Student: Which surface of the target does the binder cover?

Tutor: On this nucleoside diphosphate kinase regulator from Rhodospirillales, the antibody Fv spans an arginine-bearing helix, an acidic loop and a hydrophobic patch. Structures and outcomes alike are computed, with a predicted score standing in for any experiment.

Student: Here is the target: MNTTPSQGQLPAITLTDTVQERLSELAAAAGDRLPELAEFLERELDRACVVPDDALPPSTVTIGSRVTFVDCDTRQRHTVTLVWPVEEDAMRYRLSIMTPVGAALVGLHTGQSIGWKTRMGAWRRLKVESVR

And the starting binder: VH: EVKLHQSGAELVNPGASVKISCKAPGYIFDNFLAEWVKQRPGHGLEWIGEIDVADGSTNYNEKFKDKATFTADTSSNTAYMQLSSLTSDDSAVYYCAKGFLYYWGQGTTVTVSS VL: DIELTQSPSSMYASLGERVTITCKASQDIGNLINWFQQKPGKSPKTLIYHAKYLLDGVPSRFSGSGSGQDYSLIISSLEFEDMGIYYCLQGKSLPETFGGGTKLELK

A model of the two together, with the target as the first chain:
């Protein structure tokens, strides 16, 4: 049974040209190895509004953003910096875009919510509180 | 910088097995797709396969399907590779890596005695 | 399996020289190629991912180019610390496969 949230309820997302291009390459590389993440990313890339790098709306999550979000099930707040995989650093809370949470966050703006799959395989929801 | 920590060098008898560990720093949102690579002296690099530490799913290079077995411990963010039925051809340095081979461990030398 | 043919297998070069190492894939790999440097007794160090993107901390004298089946690693002005063995790797199709390596030595 697929527990993925309804696809007709996905929030609108906005990506820059650079993020769209590089994330497409990463999703292709992940295809056979991380099929669920690759499929999720391909859906996000297909539906995203793509803008020039200097035209991204304020408070939109992109690479380099410091994001505070709430896990809607546990009510815990988390703050991470969204980075490319080659820049990840768990000790400094630099979260790779090629993770379930990182992929779910990119392109969201403050106030939006989306579902994501935890390490244990459960579906949860997160809500973006702030983007800096 | 991601630092992967592998278990130490092994000197083993022919026909034995050895188990190599690879630990990555953990974070609750992190993914660890651990990859294993073999390098023999004077030879190139060979990709052995990979394991997703979160759910235990694996992909093996067909060449190593009967030689290597991957396991993982999610709580410690540690991947393991067991090499079985060791011969002199298995003497090599074995690397673990993360992030589609962006980050490499320090390597584990396995020496199969005569 | 996708085969990578790396050239040359070894070379000598002088400090300050421009060095080019090539990697040819047996089929189109869509820029899903990485380049590594390995120094004696050390683990590989990734320099470039997906044909052209430098990892943090890699000197800007390194660059990557190519498309389709044909890719190159370029060192614009060779430094002493650049000596070692260079490998390409394709990530388009499993199993991932490496080129045979290029040993770069000071002339």
């Amino acid at each position: 049974m697929n527990t993925t949230p309804s696809q007709g309820q996905l929030p609108a997302i906005t990506l820059t040209d650079t993020v769209q291009e590089r994330l497409s390459e990463l999703a292709a590389a992940a295809g056979d190895r991380l099929p669920e993440l690759a499929e999720f990313l391909e859906r996000e890339l297909d539906r995203a509004c793509v803008v020039p790098d200097d035209a991204l709306p304020p408070s939109t999550v992109t690479i380099g953003s410091r994001v505070t979000f709430v896990d809607c099930d546990t009510r815990q707040r988390h703050t991470v910096t969204l980075v490319w995989p080659v820049e990840e650093d768990a000790m400094r809370y630099r979260l790779s875009i090629m993770t379930p949470v990182g992929a779910a966050l990119v392109g969201l703006h403050t106030g939006q919510s989306i579902g994501w799959k935890t390490r244990m395989g459960a579906w949860r929801r997160l809500k973006v509180e702030s983007v800096r | 910088e991601v630092k992967l920590h592998q278990s130490g060098a092994e000197l083993v008898n022919p026909g034995a097995s050895v188990k190599i560990s690879c630990k990555a720093p953990g974070y609750i949102f992190d993914n660890f797709l651990a990859e294993w690579v073999k390098q023999r002296p004077g030879h190139g690099l060979e990709w052995i396969g990979e394991i997703d530490v979160a759910d235990g799913s694996t992909n093996y290079n067909e060449k190593f399907k009967d030689k290597a077995t991957f396991t993982a411990d999610t709580s410690s963010n540690t991947a393991y590779m067991q090499l079985s039925s060791l011969t002199s051809d298995d003497s090599a340095v074995y690397y673990c890596a993360k992030g589609f081979l962006y980050y490499w461990g320090q390597g584990t030398t396995v020496t199969v005695s005569s | 399996d996708i085969e990578l043919t790396q050239s040359p297998s070894s070379m000598y070069a002088s400090l300050g020289e421009r060095v080019t190492i090539t990697c040819k894939a047996s089929q189109d790999i869509g820029n899903l190629i990485n380049w590594f440097q390995q120094k004696p007794g050390k683990s590989p160090k990734t320099l470039i991912y997906h044909a052209k993107y430098l990892l943090d901390g890699v000197p800007s004298r390194f660059s990557g180019s190519g498309s389709g089946q044909d890719y190159s690693l370029i060192i614009s002005s060779l430094e002493f610390e650049d000596m070692g063995i260079y490998y390409c790797l394709q990530g388009k199709s499993l199993p991932e496969t490496f080129g045979g390596g290029t040993k770069l030595e000071l002339k």

Numbering is sequential along each chain. What does heavy D30T + light Y53R do in the first round?

Tutor: It is predicted to be very damaging. Heavy T30 trades a repulsive neighbour, target E88, for packing on target T99. Light R53 gains a salt bridge to target E25 but brings positive charge beside target R22, where tyrosine simply packed. That repulsion may outweigh the gains.

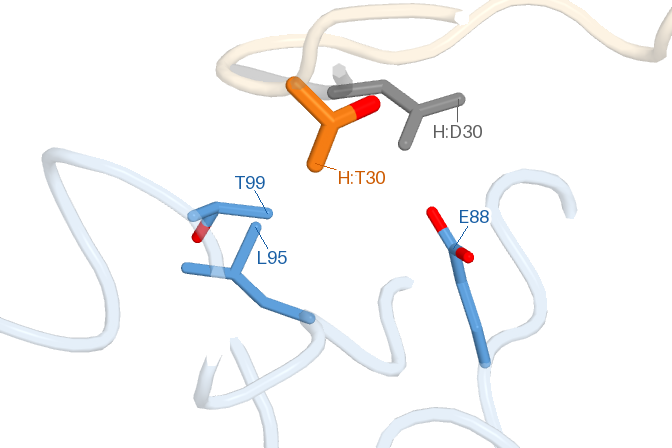
Heavy D30T near target E88, L95 and T99, with the old side chain gray, the new one orange and target residues blue. These views use one predicted model apiece and draw its polar contacts as dashes; only those that persist from model to model count as bonds in the text.

Student: And heavy N59Q + Y103W?

Tutor: Predicted binding is essentially unchanged, so the baseline stays. Heavy 59 only grazes the target either way. Heavy W103 gives up tyrosine's hydrogen bonds to the target's P85–E87 backbone but still rests on V86 and E88, suggesting that ring packing can suffice.

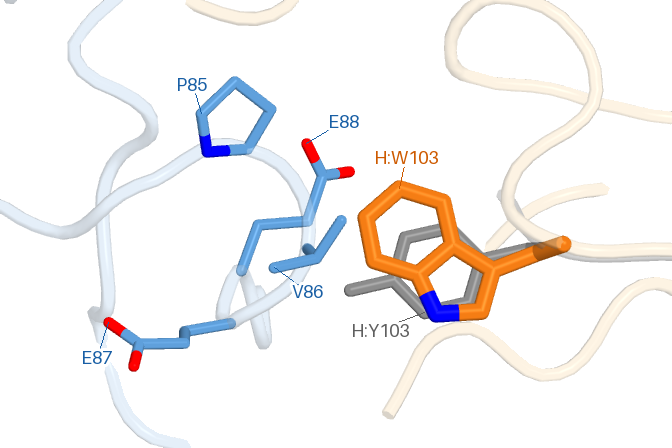
Heavy Y103W beside target P85, V86, E87 and E88.

Student: What about light D56N + E96Y?

Tutor: The pair is predicted to bind far worse, with no reliable pose. Light N56 removes a negative charge near target E87, while light Y96 cannot keep the salt bridge to target R33. Losing that bridge is a plausible cause.

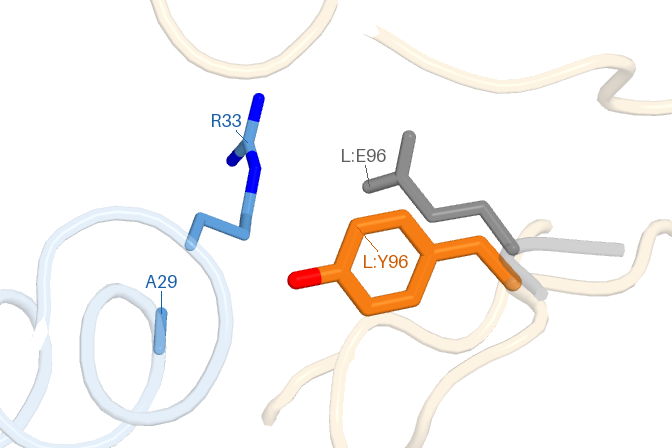
Light E96Y near target A29 and R33.

Student: Heavy N31A + L33E?

Tutor: Predicted binding is much weaker, and the placement is uncertain. Heavy N31 only brushed target T99 and P100, but heavy L33 packed on target L34, a greasy neighbour that probably suits glutamate poorly.

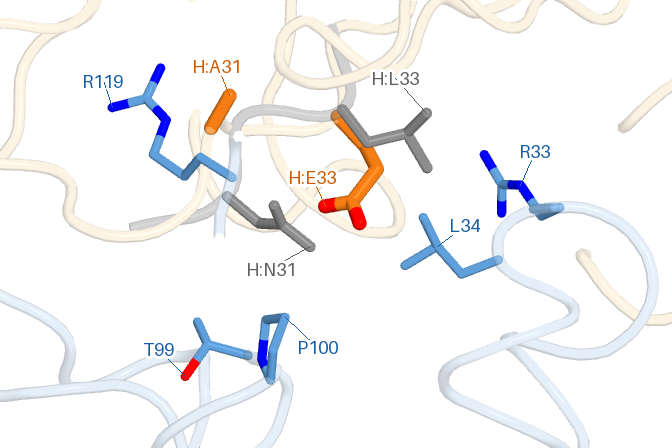
Heavy N31A + L33E laid onto the earlier design's pose, near target R33, L34, T99 and P100.

Student: How does heavy G99T + light G91S fare?

Tutor: It is predicted to be advantageous and becomes the baseline. Neither glycine made steady contact. Heavy T99 now packs on target P85 and hydrogen-bonds to E88, while light S91 grazes target A29 and R33. Threonine's methyl and hydroxyl seem suited to that loop, though either mutation could contribute.

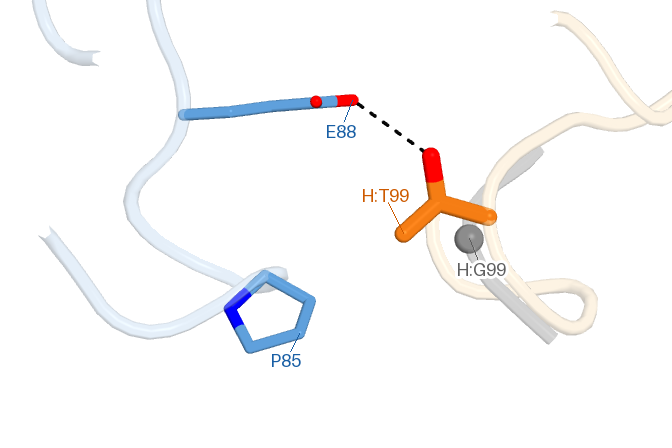
Heavy G99T beside target P85 and E88.

Student: Next, heavy V53D + Y102M?

Tutor: It is far inferior by the score. Heavy 53 loses its faint touch on target R119, and heavy M102 packs on target V86 as tyrosine did. Elsewhere, the salt bridge from heavy K98 to target E88 disappears, which may matter more.

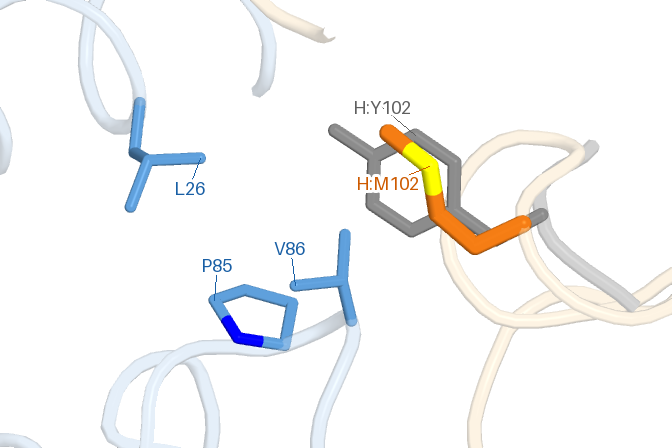
Heavy Y102M near target L26, P85 and V86.

Student: What happens with heavy Y27V + F100G?

Tutor: It is predicted to be very harmful, leaving no trustworthy pose. Heavy Y27 lay against target A90 and L95, and heavy F100 against target A30 and R33. Removing both rings presumably costs too much packing.

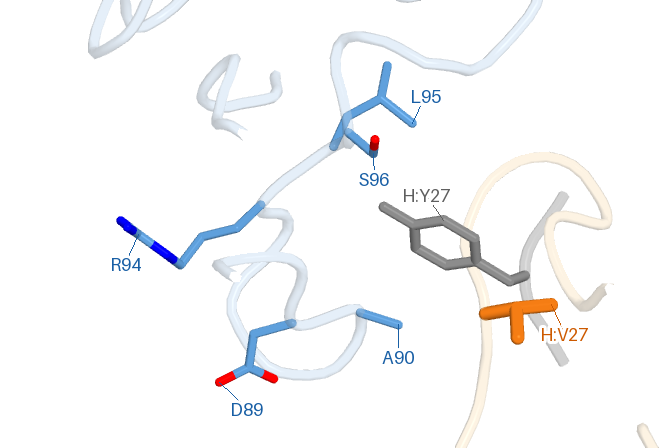
Heavy Y27V near target D89, A90, R94 and L95.

Student: And heavy F29G + light E96Q?

Tutor: Predicted binding is weaker. Heavy F29 nestled among target F69, H78, L95, V101 and W116, whereas glycine leaves that pocket empty. Light Q96 keeps a hydrogen bond to target R33 but loses the charge pairing. Both losses could count.

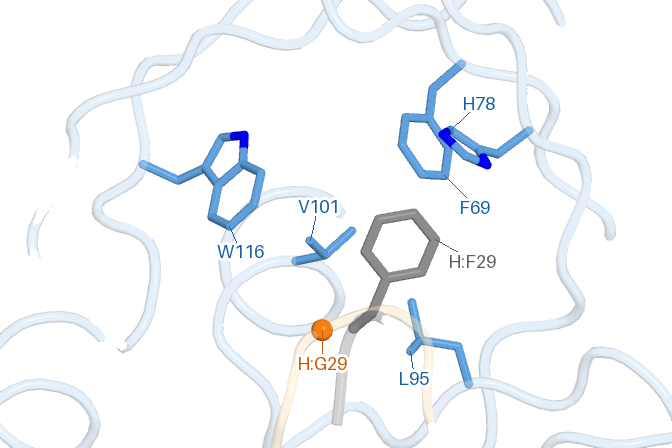
Heavy F29G among target F69, H78, L95, V101 and W116.

Student: Heavy F29I + light L32Y?

Tutor: This is predicted to bind much worse, and no dependable pose emerges. Branched isoleucine may fit the pocket less well than a flat ring, or tyrosine may crowd target A29, where light L32 packed. Without a pose, contacts cannot settle it.

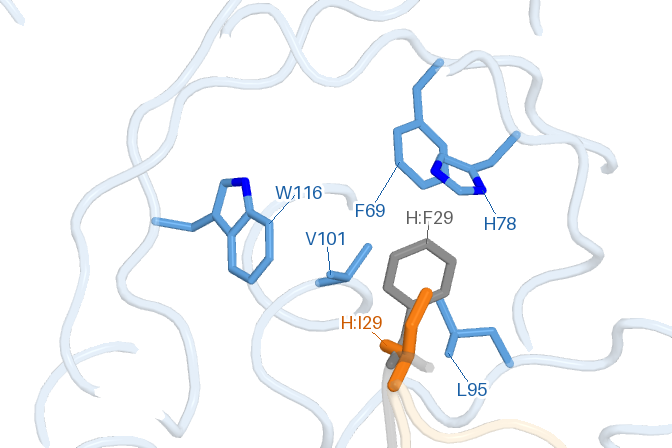
Heavy F29I among target F69, H78, L95, V101 and W116.

Student: What about heavy N31D + light L55W?

Tutor: It is predicted to be severely damaging, again without a settled pose. In this baseline, heavy N31 hydrogen-bonds to the backbone of target M98, and light L55 packs on target V86. Added charge at the first site or bulk at the second might be responsible.

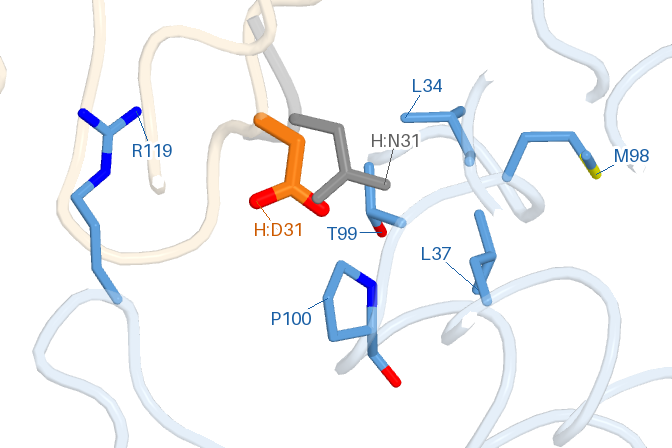
Heavy N31D near target M98, T99, P100 and R119.

Student: And heavy D30T + D55S?

Tutor: Predicted binding is stronger, and both mutations carry forward. Heavy T30 loses a backbone hydrogen bond to target R119 and makes only glancing contacts, but removes the charge facing target E88. Heavy 55 has no steady contact before or after. Relieved repulsion is a reasonable inference. It also casts suspicion on light Y53R in round one, although the baselines differ.

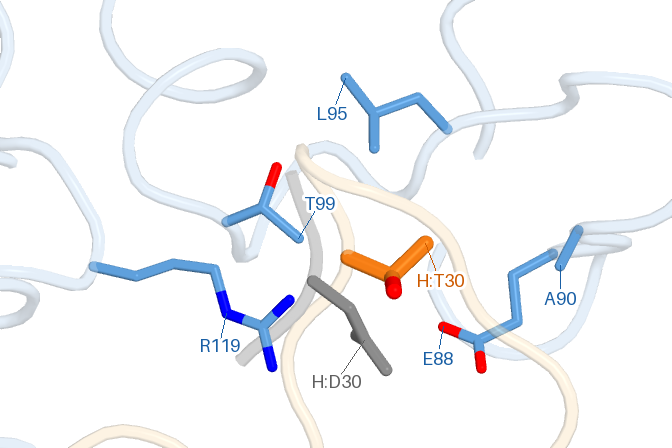
Heavy D30T near target E88, A90, L95, T99 and R119.

Student: Heavy Y27G + F100A?

Tutor: By the score, it is greatly inferior. Heavy Y27 packed on target A90 and Y93, and heavy F100 on target A29, A30, L34 and M98. Their small replacements hardly reach the target, again suggesting that at least one ring is needed.

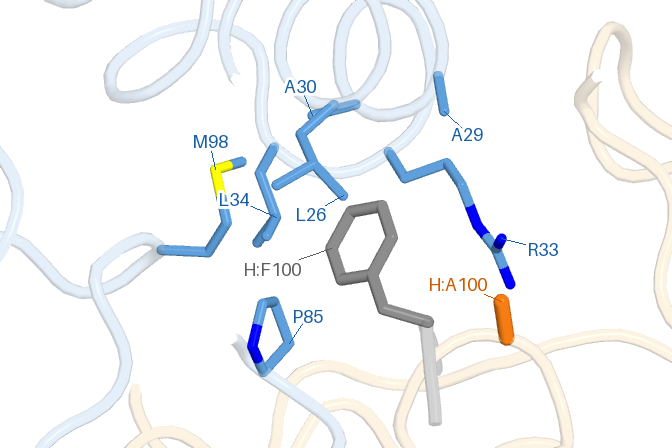
Heavy F100A near target A29, A30, R33, L34 and M98.

Student: How about heavy N31S + light Y49G?

Tutor: It is predicted to be helpful and becomes the baseline. Heavy 31 loses its hydrogen bond to target M98, and light 49 loses one to target R22, along with most of its contact with V86. These losses don't explain the gain. The smaller residues may let the binder settle against the acidic loop: heavy E1, T99 and Y102 gain contacts with target D89, E88 and P85, respectively.

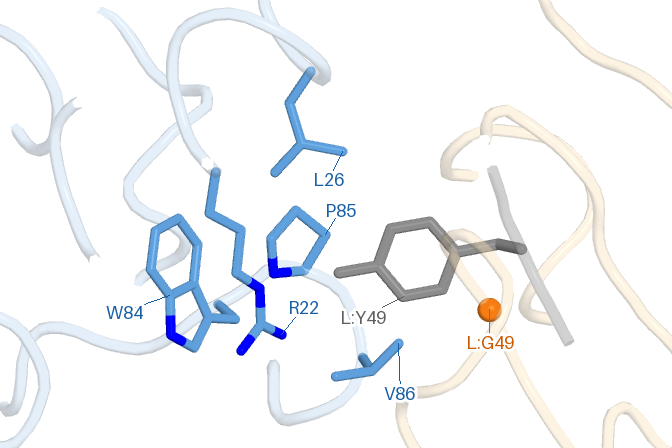
Light Y49G near target R22, L26, P85 and V86.

Student: Next, heavy L33F + light Y53W?

Tutor: Predicted binding is far weaker. Heavy F33 touches target R33 as well as L34, and light W53 keeps target R22 while exchanging V86 for L26. Heavy V2, Y27 and T74 lose contacts elsewhere, so the larger rings may shift the binder.

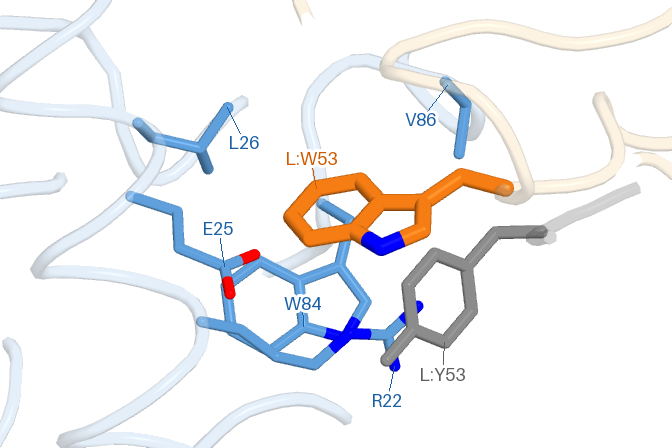
Light Y53W near target R22, E25, L26 and V86.

Student: And heavy Y27W + A54Q?

Tutor: The pair is predicted to be very harmful. Heavy W27 adds target V80, R94 and L95 to tyrosine's contacts, and heavy 54 stays against target R119. Heavy E1 and V2 lose their hold on the acidic loop, so broader local packing may come at the expense of overall fit.

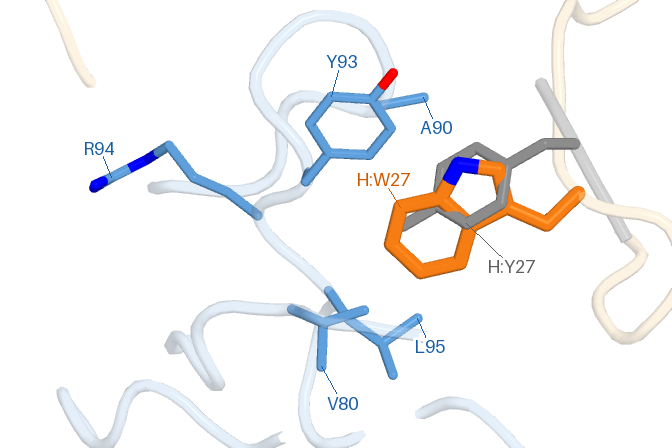
Heavy Y27W beside target V80, A90, Y93, R94 and L95.

Student: What does heavy L33W + N59G do?

Tutor: It is predicted to bind far worse. Heavy W33 packs on target R33 as well as L34, while heavy G59 drops a hydrogen bond to the backbone of target D32. Heavy F29 also slips off target L95. Excess bulk or the missing bond could be the cause.

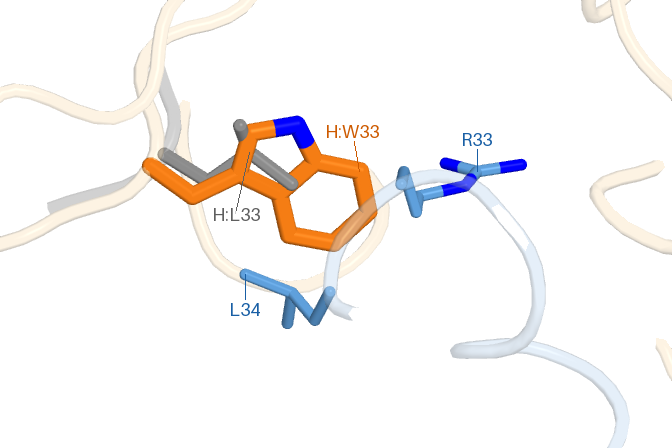
Heavy L33W beside target R33 and L34.

Student: Heavy Y102W + light L55Q?

Tutor: Predicted binding is much weaker. Heavy 102 still packs on target P85 and V86, and light 55 on target V86, so these contacts explain little. Elsewhere, light N31 loses a hydrogen bond to target E25, and light H50 leaves target R22, suggesting a looser hold on the helix.

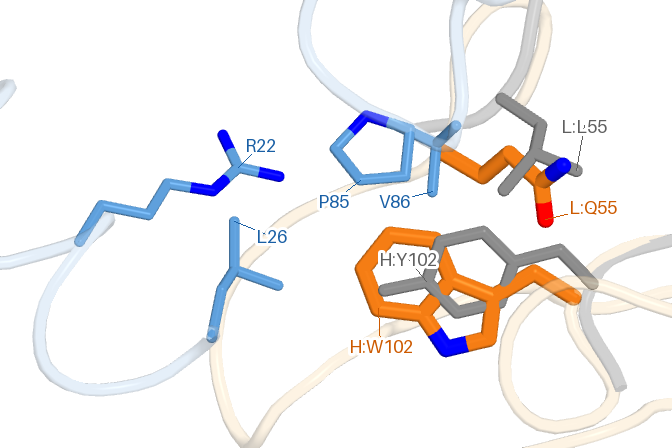
Heavy Y102W + light L55Q near target R22, L26, P85 and V86.

Student: Which design is best overall?

Tutor: The round thirteen design, with heavy D30T + N31S + D55S + G99T and light Y49G + G91S. It is predicted to bind far better than the start, with a confidently modelled interface.

Its sequence is: VH: EVKLHQSGAELVNPGASVKISCKAPGYIFTSFLAEWVKQRPGHGLEWIGEIDVASGSTNYNEKFKDKATFTADTSSNTAYMQLSSLTSDDSAVYYCAKTFLYYWGQGTTVTVSS VL: DIELTQSPSSMYASLGERVTITCKASQDIGNLINWFQQKPGKSPKTLIGHAKYLLDGVPSRFSGSGSGQDYSLIISSLEFEDMGIYYCLQSKSLPETFGGGTKLELK

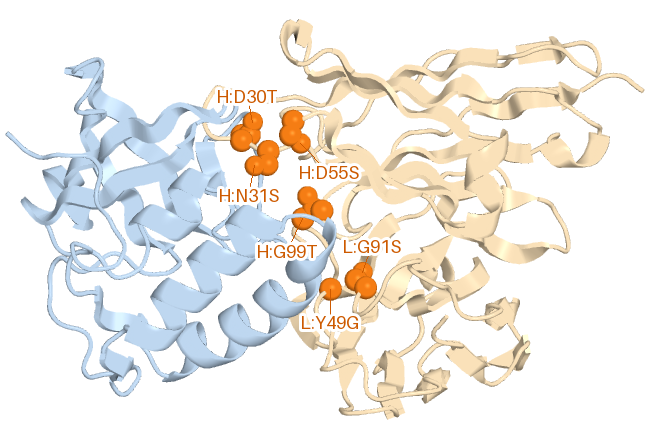
The final complex, with the target pale blue, the binder pale orange and side chains that differ from the start as orange spheres.

Student: So what does this target want from a binder?

Tutor: The predictions favor acids around target R33, supplied by heavy E35, heavy E50 and light E96, and phenylalanine at heavy 29 in the hydrophobic pocket. Along the acidic loop, they favor heavy K98 and T99 engaging target E88, an uncharged heavy 30, and aromatics at heavy 102 and 103, with tryptophan tolerated at 103. They also favor keeping heavy Y27 and F100, plus leucines at heavy 33 and light 55 against target L34 and V86. Small residues suit the model at light 49 and, as serine, at heavy 31.

Because mutations come in pairs, each preference is an inference. The predictions argue against stripping the rings from heavy 27, 29 and 100, removing the charge at light 96, putting positive charge beside target R22, or enlarging heavy 27, 33 and 102 or light 53 just to touch more surface.